# A minibinder interface on an HdeA/HdeB family protein

The target is an HdeA/HdeB family protein from Asticcacaulis, possibly a single domain of it: MFGRLVMGMMLVAGAAQAQTAVPPAPVPQSSKQELEEFAKGCAAVYLMAADTAKGDDLSQAMVRGASTVDYYRQSTGLTAEQVNQAITDMRDRLTERLARNPQPSLKELRANCDAAFSRAGG

The starting design is a 90-residue minibinder: NKKKKAKRVEKKIKELWNAFMAKKDDDDDDDDDEEMEKLEEQFVQVLEEAGFPPKVIEVLLVLFKLLLRNDAEPFLPYFIRFVFELLEEQ

This is the structural model for those sequences.
Amino acid sequence: MFGRLVMGMMLVAGAAQAQTAVPPAPVPQSSKQELEEFAKGCAAVYLMAADTAKGDDLSQAMVRGASTVDYYRQSTGLTAEQVNQAITDMRDRLTERLARNPQPSLKELRANCDAAFSRAGG
Amino acid sequence: NKKKKAKRVEKKIKELWNAFMAKKDDDDDDDDDEEMEKLEEQFVQVLEEAGFPPKVIEVLLVLFKLLLRNDAEPFLPYFIRFVFELLEEQ
Repeated sequence: MFGRLVMGMMLVAGAAQAQTAVPPAPVPQSSKQELEEFAKGCAAVYLMAADTAKGDDLSQAMVRGASTVDYYRQSTGLTAEQVNQAITDMRDRLTERLARNPQPSLKELRANCDAAFSRAGG
Repeated sequence: NKKKKAKRVEKKIKELWNAFMAKKDDDDDDDDDEEMEKLEEQFVQVLEEAGFPPKVIEVLLVLFKLLLRNDAEPFLPYFIRFVFELLEEQ
């Protein structure tokens, strides 16, 4: 429930901003494909964050990661297996990128994902 | 002792994950509430036998069900590690 609600609120907030004014930065006007790509990236980021997270931070990474996975699956119509493979592939790509170029850090990447959840709730 | 508990808990959680997923794949869901209750009772029993207090088990069950509902299997190893962290804190 939490992830679907938060993602739905984020999409509604984006649509509401387009109806009345320029969307707030840093959320651009997003196509379905752009939101799907963002969701895939964030699910991978939460997976990577979970690798080193502990306690409450770990539980949050799991909750937000799972919610993001659900959004990606419902939006794309992919099977659970296809979704899990796509997210794992994205995690592997981000891991390789961070090994070559540690900036932006995983913490900074996660902050972008967390901001999307905060905007949806806020 | 905790290492042995952790291995048993891990194995049972993985078995329960597969059982929940198999039930979720069934069509209709006419009688799923009874089967789901049985699986939830097994999950609670596994954690009770590991020594977790009821309030912690309730939180873990909520989180486990969230991962199941969202098809978030890549997060299952981290859920298990979270359980291990809590086991060590006892």

The site is a largely helical surface of the target, where the nonpolar L47, A50, L58, M62, V63 and A66 lie alongside the acidic D51 and D70 and a loop running from A53 to G55. The binder meets it with helix 3, helix 4 and the loop between them. Nothing here was measured, and all structures and effects on binding are model predictions. Each mutant is compared with the reference, the best design up to that point.

## Helices 3 and 4 near the target's loop

The first mutant changes R to F at position 81 in helix 4, where arginine hydrogen-bonds to the backbone of the target's A50, D51 and A53. Predicted affinity falls. Phenylalanine reaches the target's L58 but has no donor for backbone carbonyls, and the nonpolar contact apparently does not compensate.

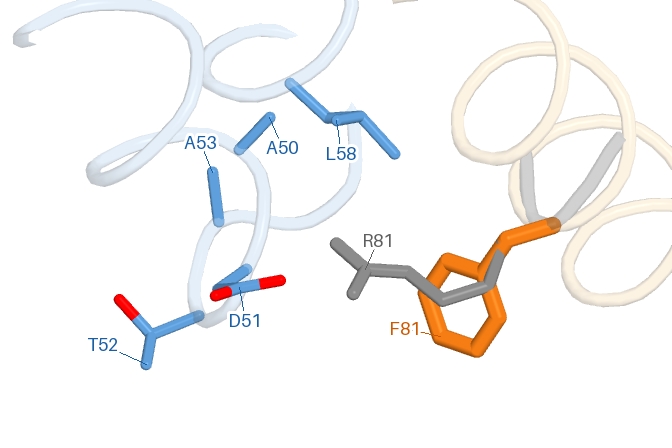
R to F at position 81 near the target's A50, D51, A53 and L58, with the old side chain gray, the new one orange and target residues blue. Here and below, any dashes link polar atoms that lie close in one sampled model; the text follows the consensus of the predictions, so the two can differ.

In helix 3, the binder's L63 rests against the target's M62. With L to Y at position 63, the design is predicted to bind much more weakly. Tyrosine hydrogen-bonds to the target's S59 and touches its V63, but leaves M62. The long, rigid ring probably fits this space poorly.

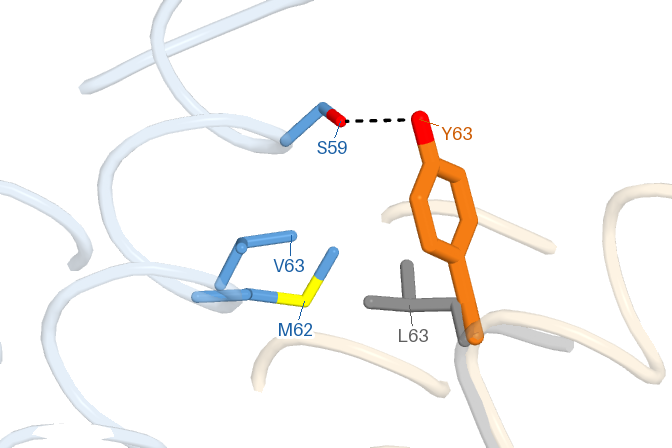
L to Y at position 63, with the target's S59, M62 and V63.

The next edit is Y to H at position 78 in helix 4. Tyrosine contacts the target's L47, A50, D51 and M62 and hydrogen-bonds to D51. The mutant outperforms in silico and becomes the reference. Histidine retains that bond and the contacts with A50 and M62, so a smaller ring may serve the same purpose with an easier fit.

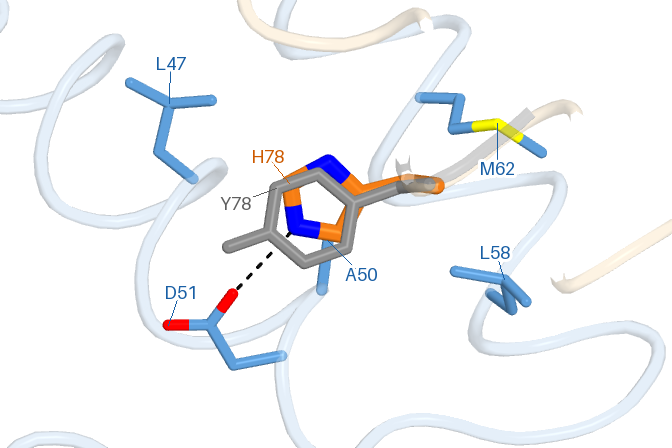
Y to H at position 78, with the target's L47, A50, D51 and M62.

R to L at position 81 again replaces the arginine bonded to the target's backbone at A50, D51 and A53. This mutant is a poorer predicted binder. Leucine makes no lasting target contact. Together with the phenylalanine result, this suggests that hydrogen bonding is what the position contributes.

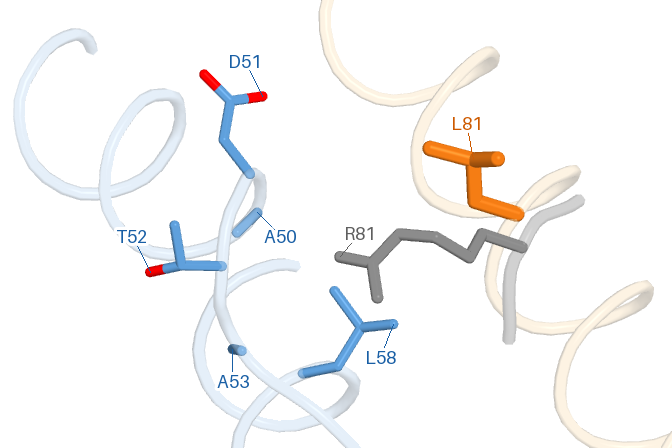
R to L at position 81, with the target's A50, D51, A53 and L58.

One helical turn further on, the binder's E85 only grazes the target's A53, K54, G55 and L58 in this reference. E to A at position 85 is computed to be strongly unfavorable. Alanine loses touch with the target. The light contacts hardly explain so large an effect, but in the starting design the glutamate hydrogen-bonds to the G55 backbone, and its charge may also complement K54.

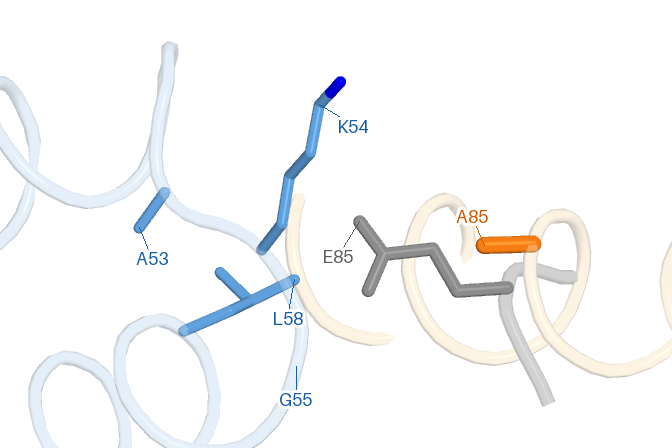
E to A at position 85, with the target's A53, K54, G55 and L58.

## The end of helix 3 and the start of helix 4

N to T at position 70 alters a helix 3 residue lying against the target's A66 and D70. Predicted affinity rises, and this edit joins H78 in the reference. Threonine keeps both partners, while the binder's L66 gains contact with the target's A66. Its methyl group may suit this partly nonpolar surface better than an amide does.

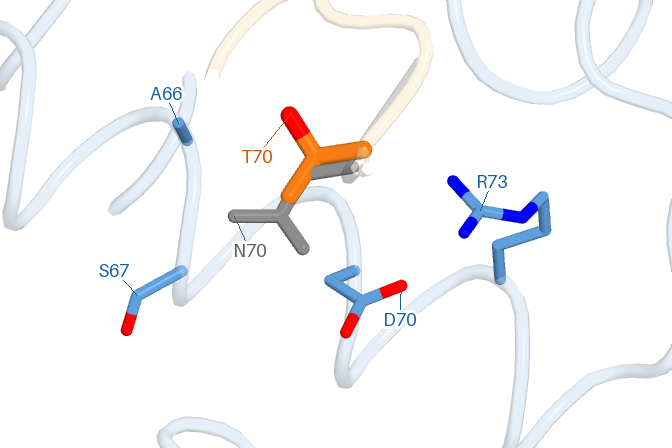
N to T at position 70, with the target's A66, S67, D70 and R73.

The binder's F75 in helix 4 sits among the target's Y46, L47, A50, M62 and G65. After F to N at position 75, predicted affinity falls steeply. The model can no longer place the binder with confidence, so no new contacts can be assigned. A small polar amide probably cannot replace the ring in this hydrophobic pocket.

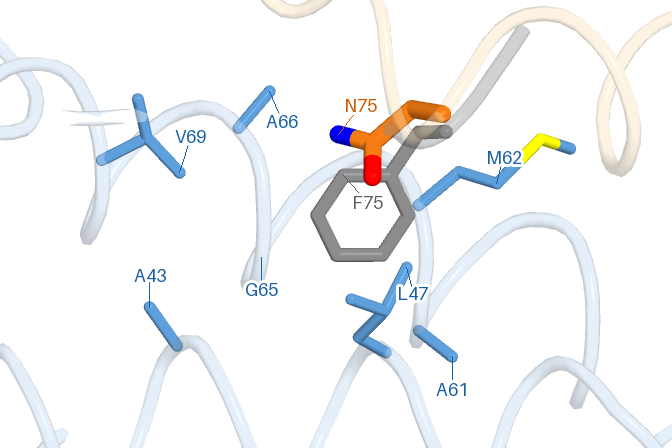
F to N at position 75, with the mutant laid onto the reference pose near the target's L47, M62, G65 and V69.

Next door, the binder's P74 contacts the target's L47 and N84. P to V at position 74 leaves predicted affinity about level, and proline stays. Valine holds both contacts and adds a backbone hydrogen bond to N84, as does the binder's E73. The binder's D71 and A72 also gain contacts with the target's R73 and V69, respectively. Losing proline's rigidity may offset these additions.

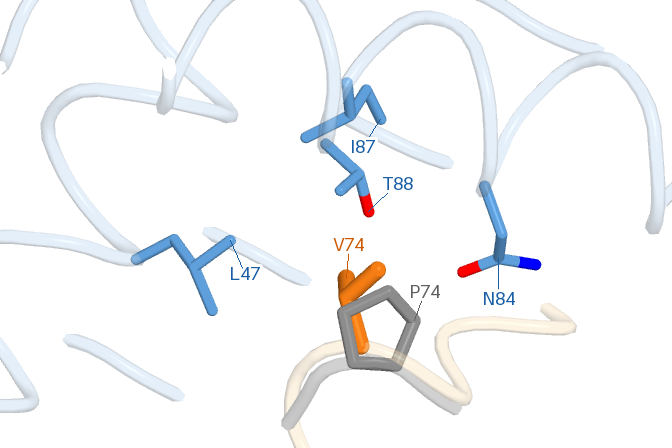
P to V at position 74, with the target's L47, N84, I87 and T88.

## Helix 1 and positions along helix 4

R to T at position 8 changes a helix 1 residue that has no persistent target contact. The edit is computed to be neutral and is not kept. Threonine also stays clear of the target, which likely explains the indifference.

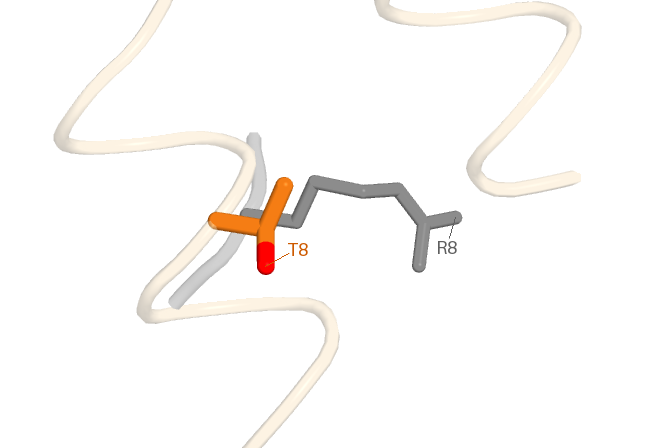
R to T at position 8, with no target residue near enough to draw.

The binder's E73, in helix 4, brushes the target's N84. With E to T at position 73, the mutant performs much like the reference in silico. Threonine makes the same faint contact, suggesting that the negative charge matters little here.

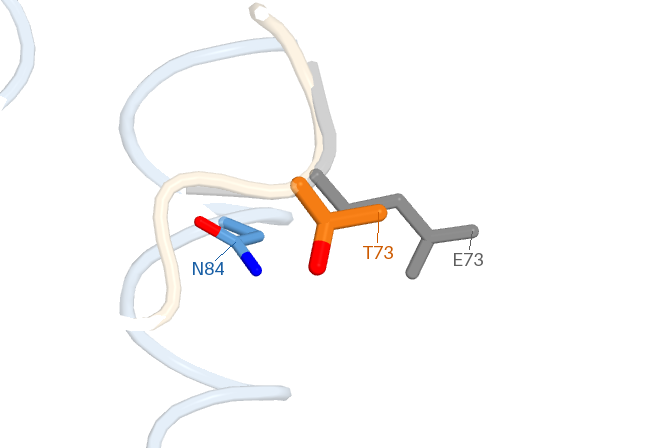
E to T at position 73, with the target's N84.

H to V at position 78 replaces the histidine that now touches the target's L47, A50 and M62 and hydrogen-bonds to D51. The result is a far poorer predicted binder. Valine keeps A50 and M62 but loses L47 and the bond. The binder's R81 and E85 also lose their bonds to the target's A53 and G55, and its L63 leaves M62, while new contacts form with the target's V69 and M62 elsewhere. Tyrosine and histidine can both reach and bond to D51, which may hold this part of helix 4 in place.

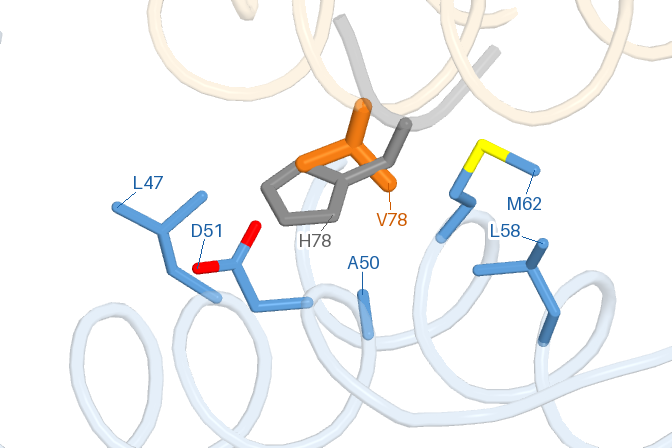
H to V at position 78, with the target's L47, A50, D51 and M62.

E to N at position 73 revisits the glutamate at the fringe of the target's N84. Predicted affinity is essentially unchanged, and the reference stands. Asparagine, like threonine, scarcely meets N84, so this position seems free to vary among polar residues.

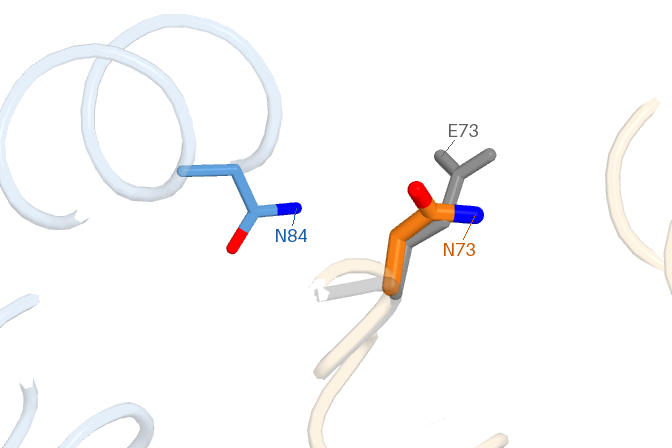
E to N at position 73, with the target's N84.

## The binder's loop and its flanking helices

In the connecting loop, the binder's A72 lies against the target's A66. A to I at position 72 underperforms by a wide margin in silico. Isoleucine contacts the target's V69, N84 and I87 instead. The binder's R69 gains a salt bridge to the target's D70, but P74 loses the target's N84, and H78 trades its L47 contact for one with D51. The added bulk probably pushes neighboring residues out of position.

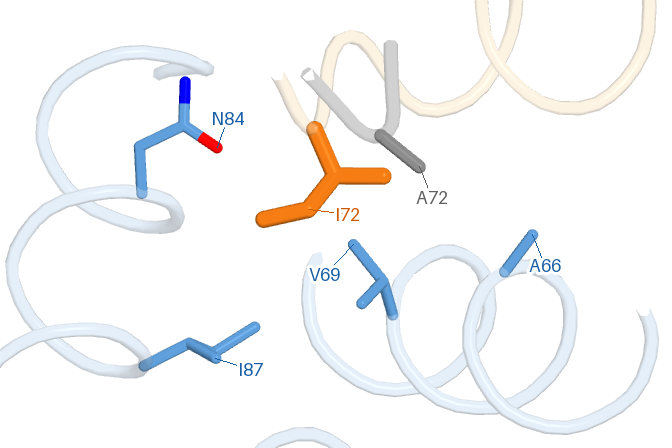
A to I at position 72, with the target's A66, V69, N84 and I87.

A to V at position 72 replaces the same alanine beside the target's A66. This mutant is predicted to bind about as tightly as the reference, which keeps alanine. Valine preserves the A66 contact and adds the target's V69. There appears to be room for valine, but not for isoleucine's extra carbon.

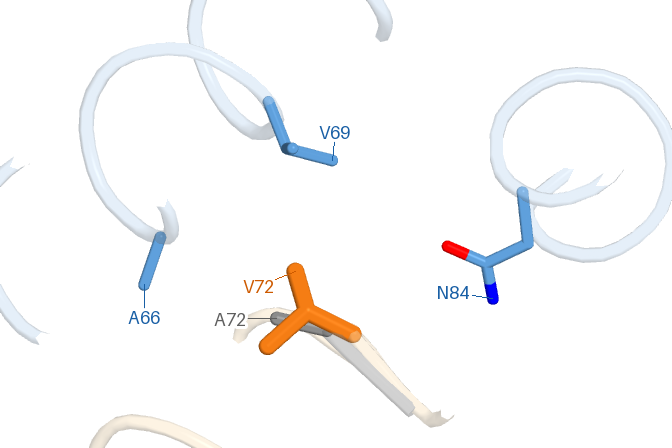
A to V at position 72, with the target's A66, V69 and N84.

L to I at position 63 swaps the leucine on the target's M62 for its isomer. The edit is computed to make little difference and is not retained. Isoleucine only skims the target's S59, M62 and V63, while the binder's F79 picks up M62. An aliphatic residue of this size seems to be accommodated where tyrosine is not.

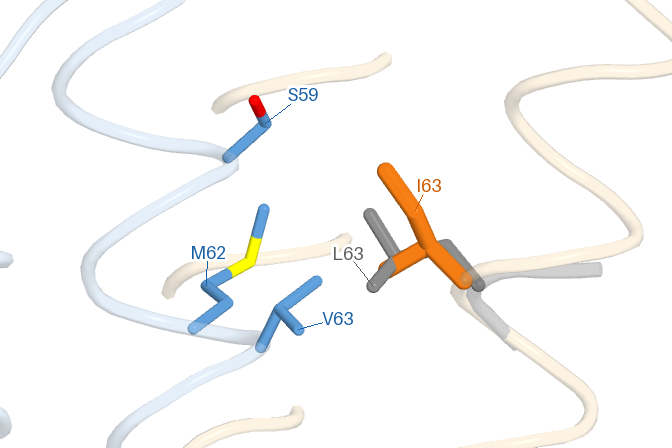
L to I at position 63, with the target's S59, M62 and V63.

F to W at position 75 enlarges the ring set among the target's Y46, L47, A50, M62 and G65. The mutant is predicted to bind far more weakly. Tryptophan reaches the target's A43 and V69 but gives up A50, while the binder's H78 loses L47 and its R81 loses the bond to D51. Taken with asparagine, this implies a pocket that needs a hydrophobic group of about phenylalanine's size.

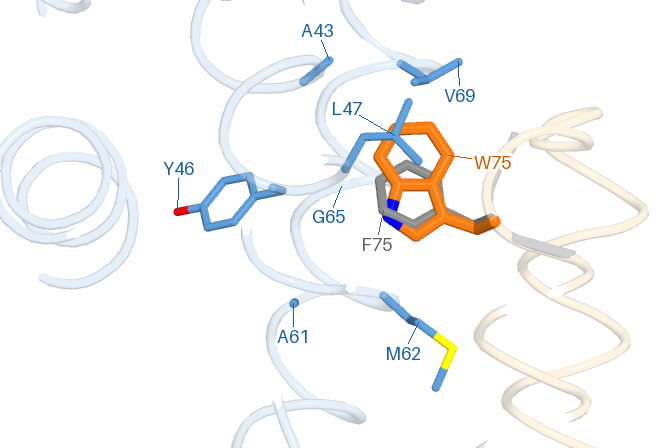
F to W at position 75, with the target's A43, Y46, L47, M62, G65 and V69.

The binder's L66 in helix 3 covers the target's V63 and A66. With L to F at position 66, predicted affinity holds steady, and leucine remains. Phenylalanine keeps both contacts and adds the target's S67, suggesting a surface open enough to accept a ring without rewarding it.

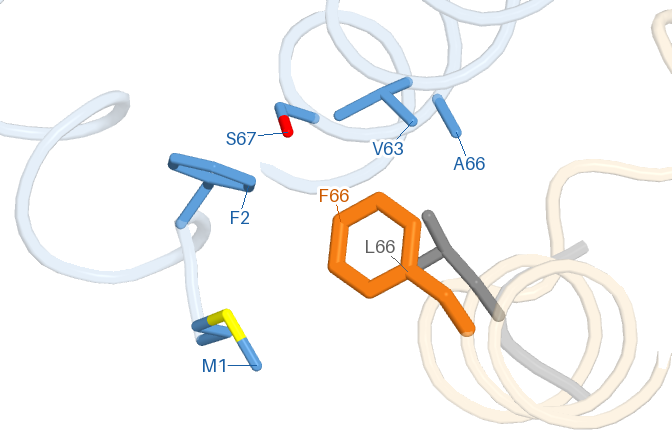
L to F at position 66, with the target's F2, V63, A66 and S67.

## What the target wants

The best design carries Y to H at position 78 and N to T at position 70. It is a far better predicted binder than the starting design, and its interface is modelled with confidence.

Its sequence is: NKKKKAKRVEKKIKELWNAFMAKKDDDDDDDDDEEMEKLEEQFVQVLEEAGFPPKVIEVLLVLFKLLLRTDAEPFLPHFIRFVFELLEEQ

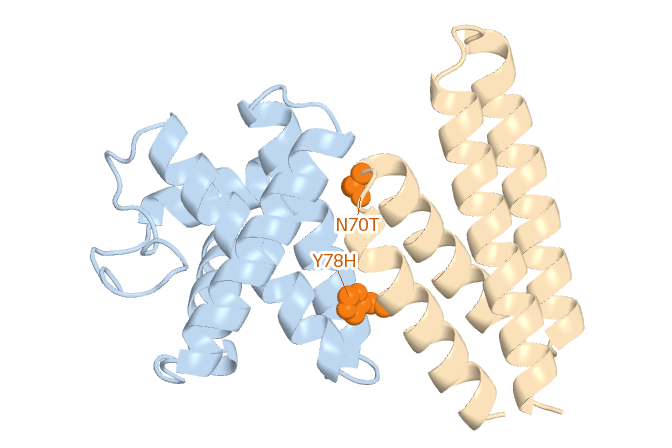
The final complex, with the target pale blue, the binder pale orange and the side chains that differ from the start as orange spheres.

The predictions favor an interface carried mainly by the binder's helix 4. Position 75 calls for phenylalanine in the pocket around the target's L47 and M62, and position 78 for a compact ring that hydrogen-bonds to the target's D51. Arginine at 81 and glutamate at 85 are favored for bonding to the backbone in and beside the target's loop. The binder's F82 also covers the target's L58 and M62, though it was never varied.

In helix 3 and the binder's loop, the predictions favor threonine at 70, leucine or isoleucine at 63, and alanine or valine at 72. Positions 8, 66, 73 and 74 tolerate the substitutions tried. The edits to avoid are those that put too much bulk at 63, 72 or 75, a small polar residue at 75, or a side chain unable to hydrogen-bond at 78, 81 or 85.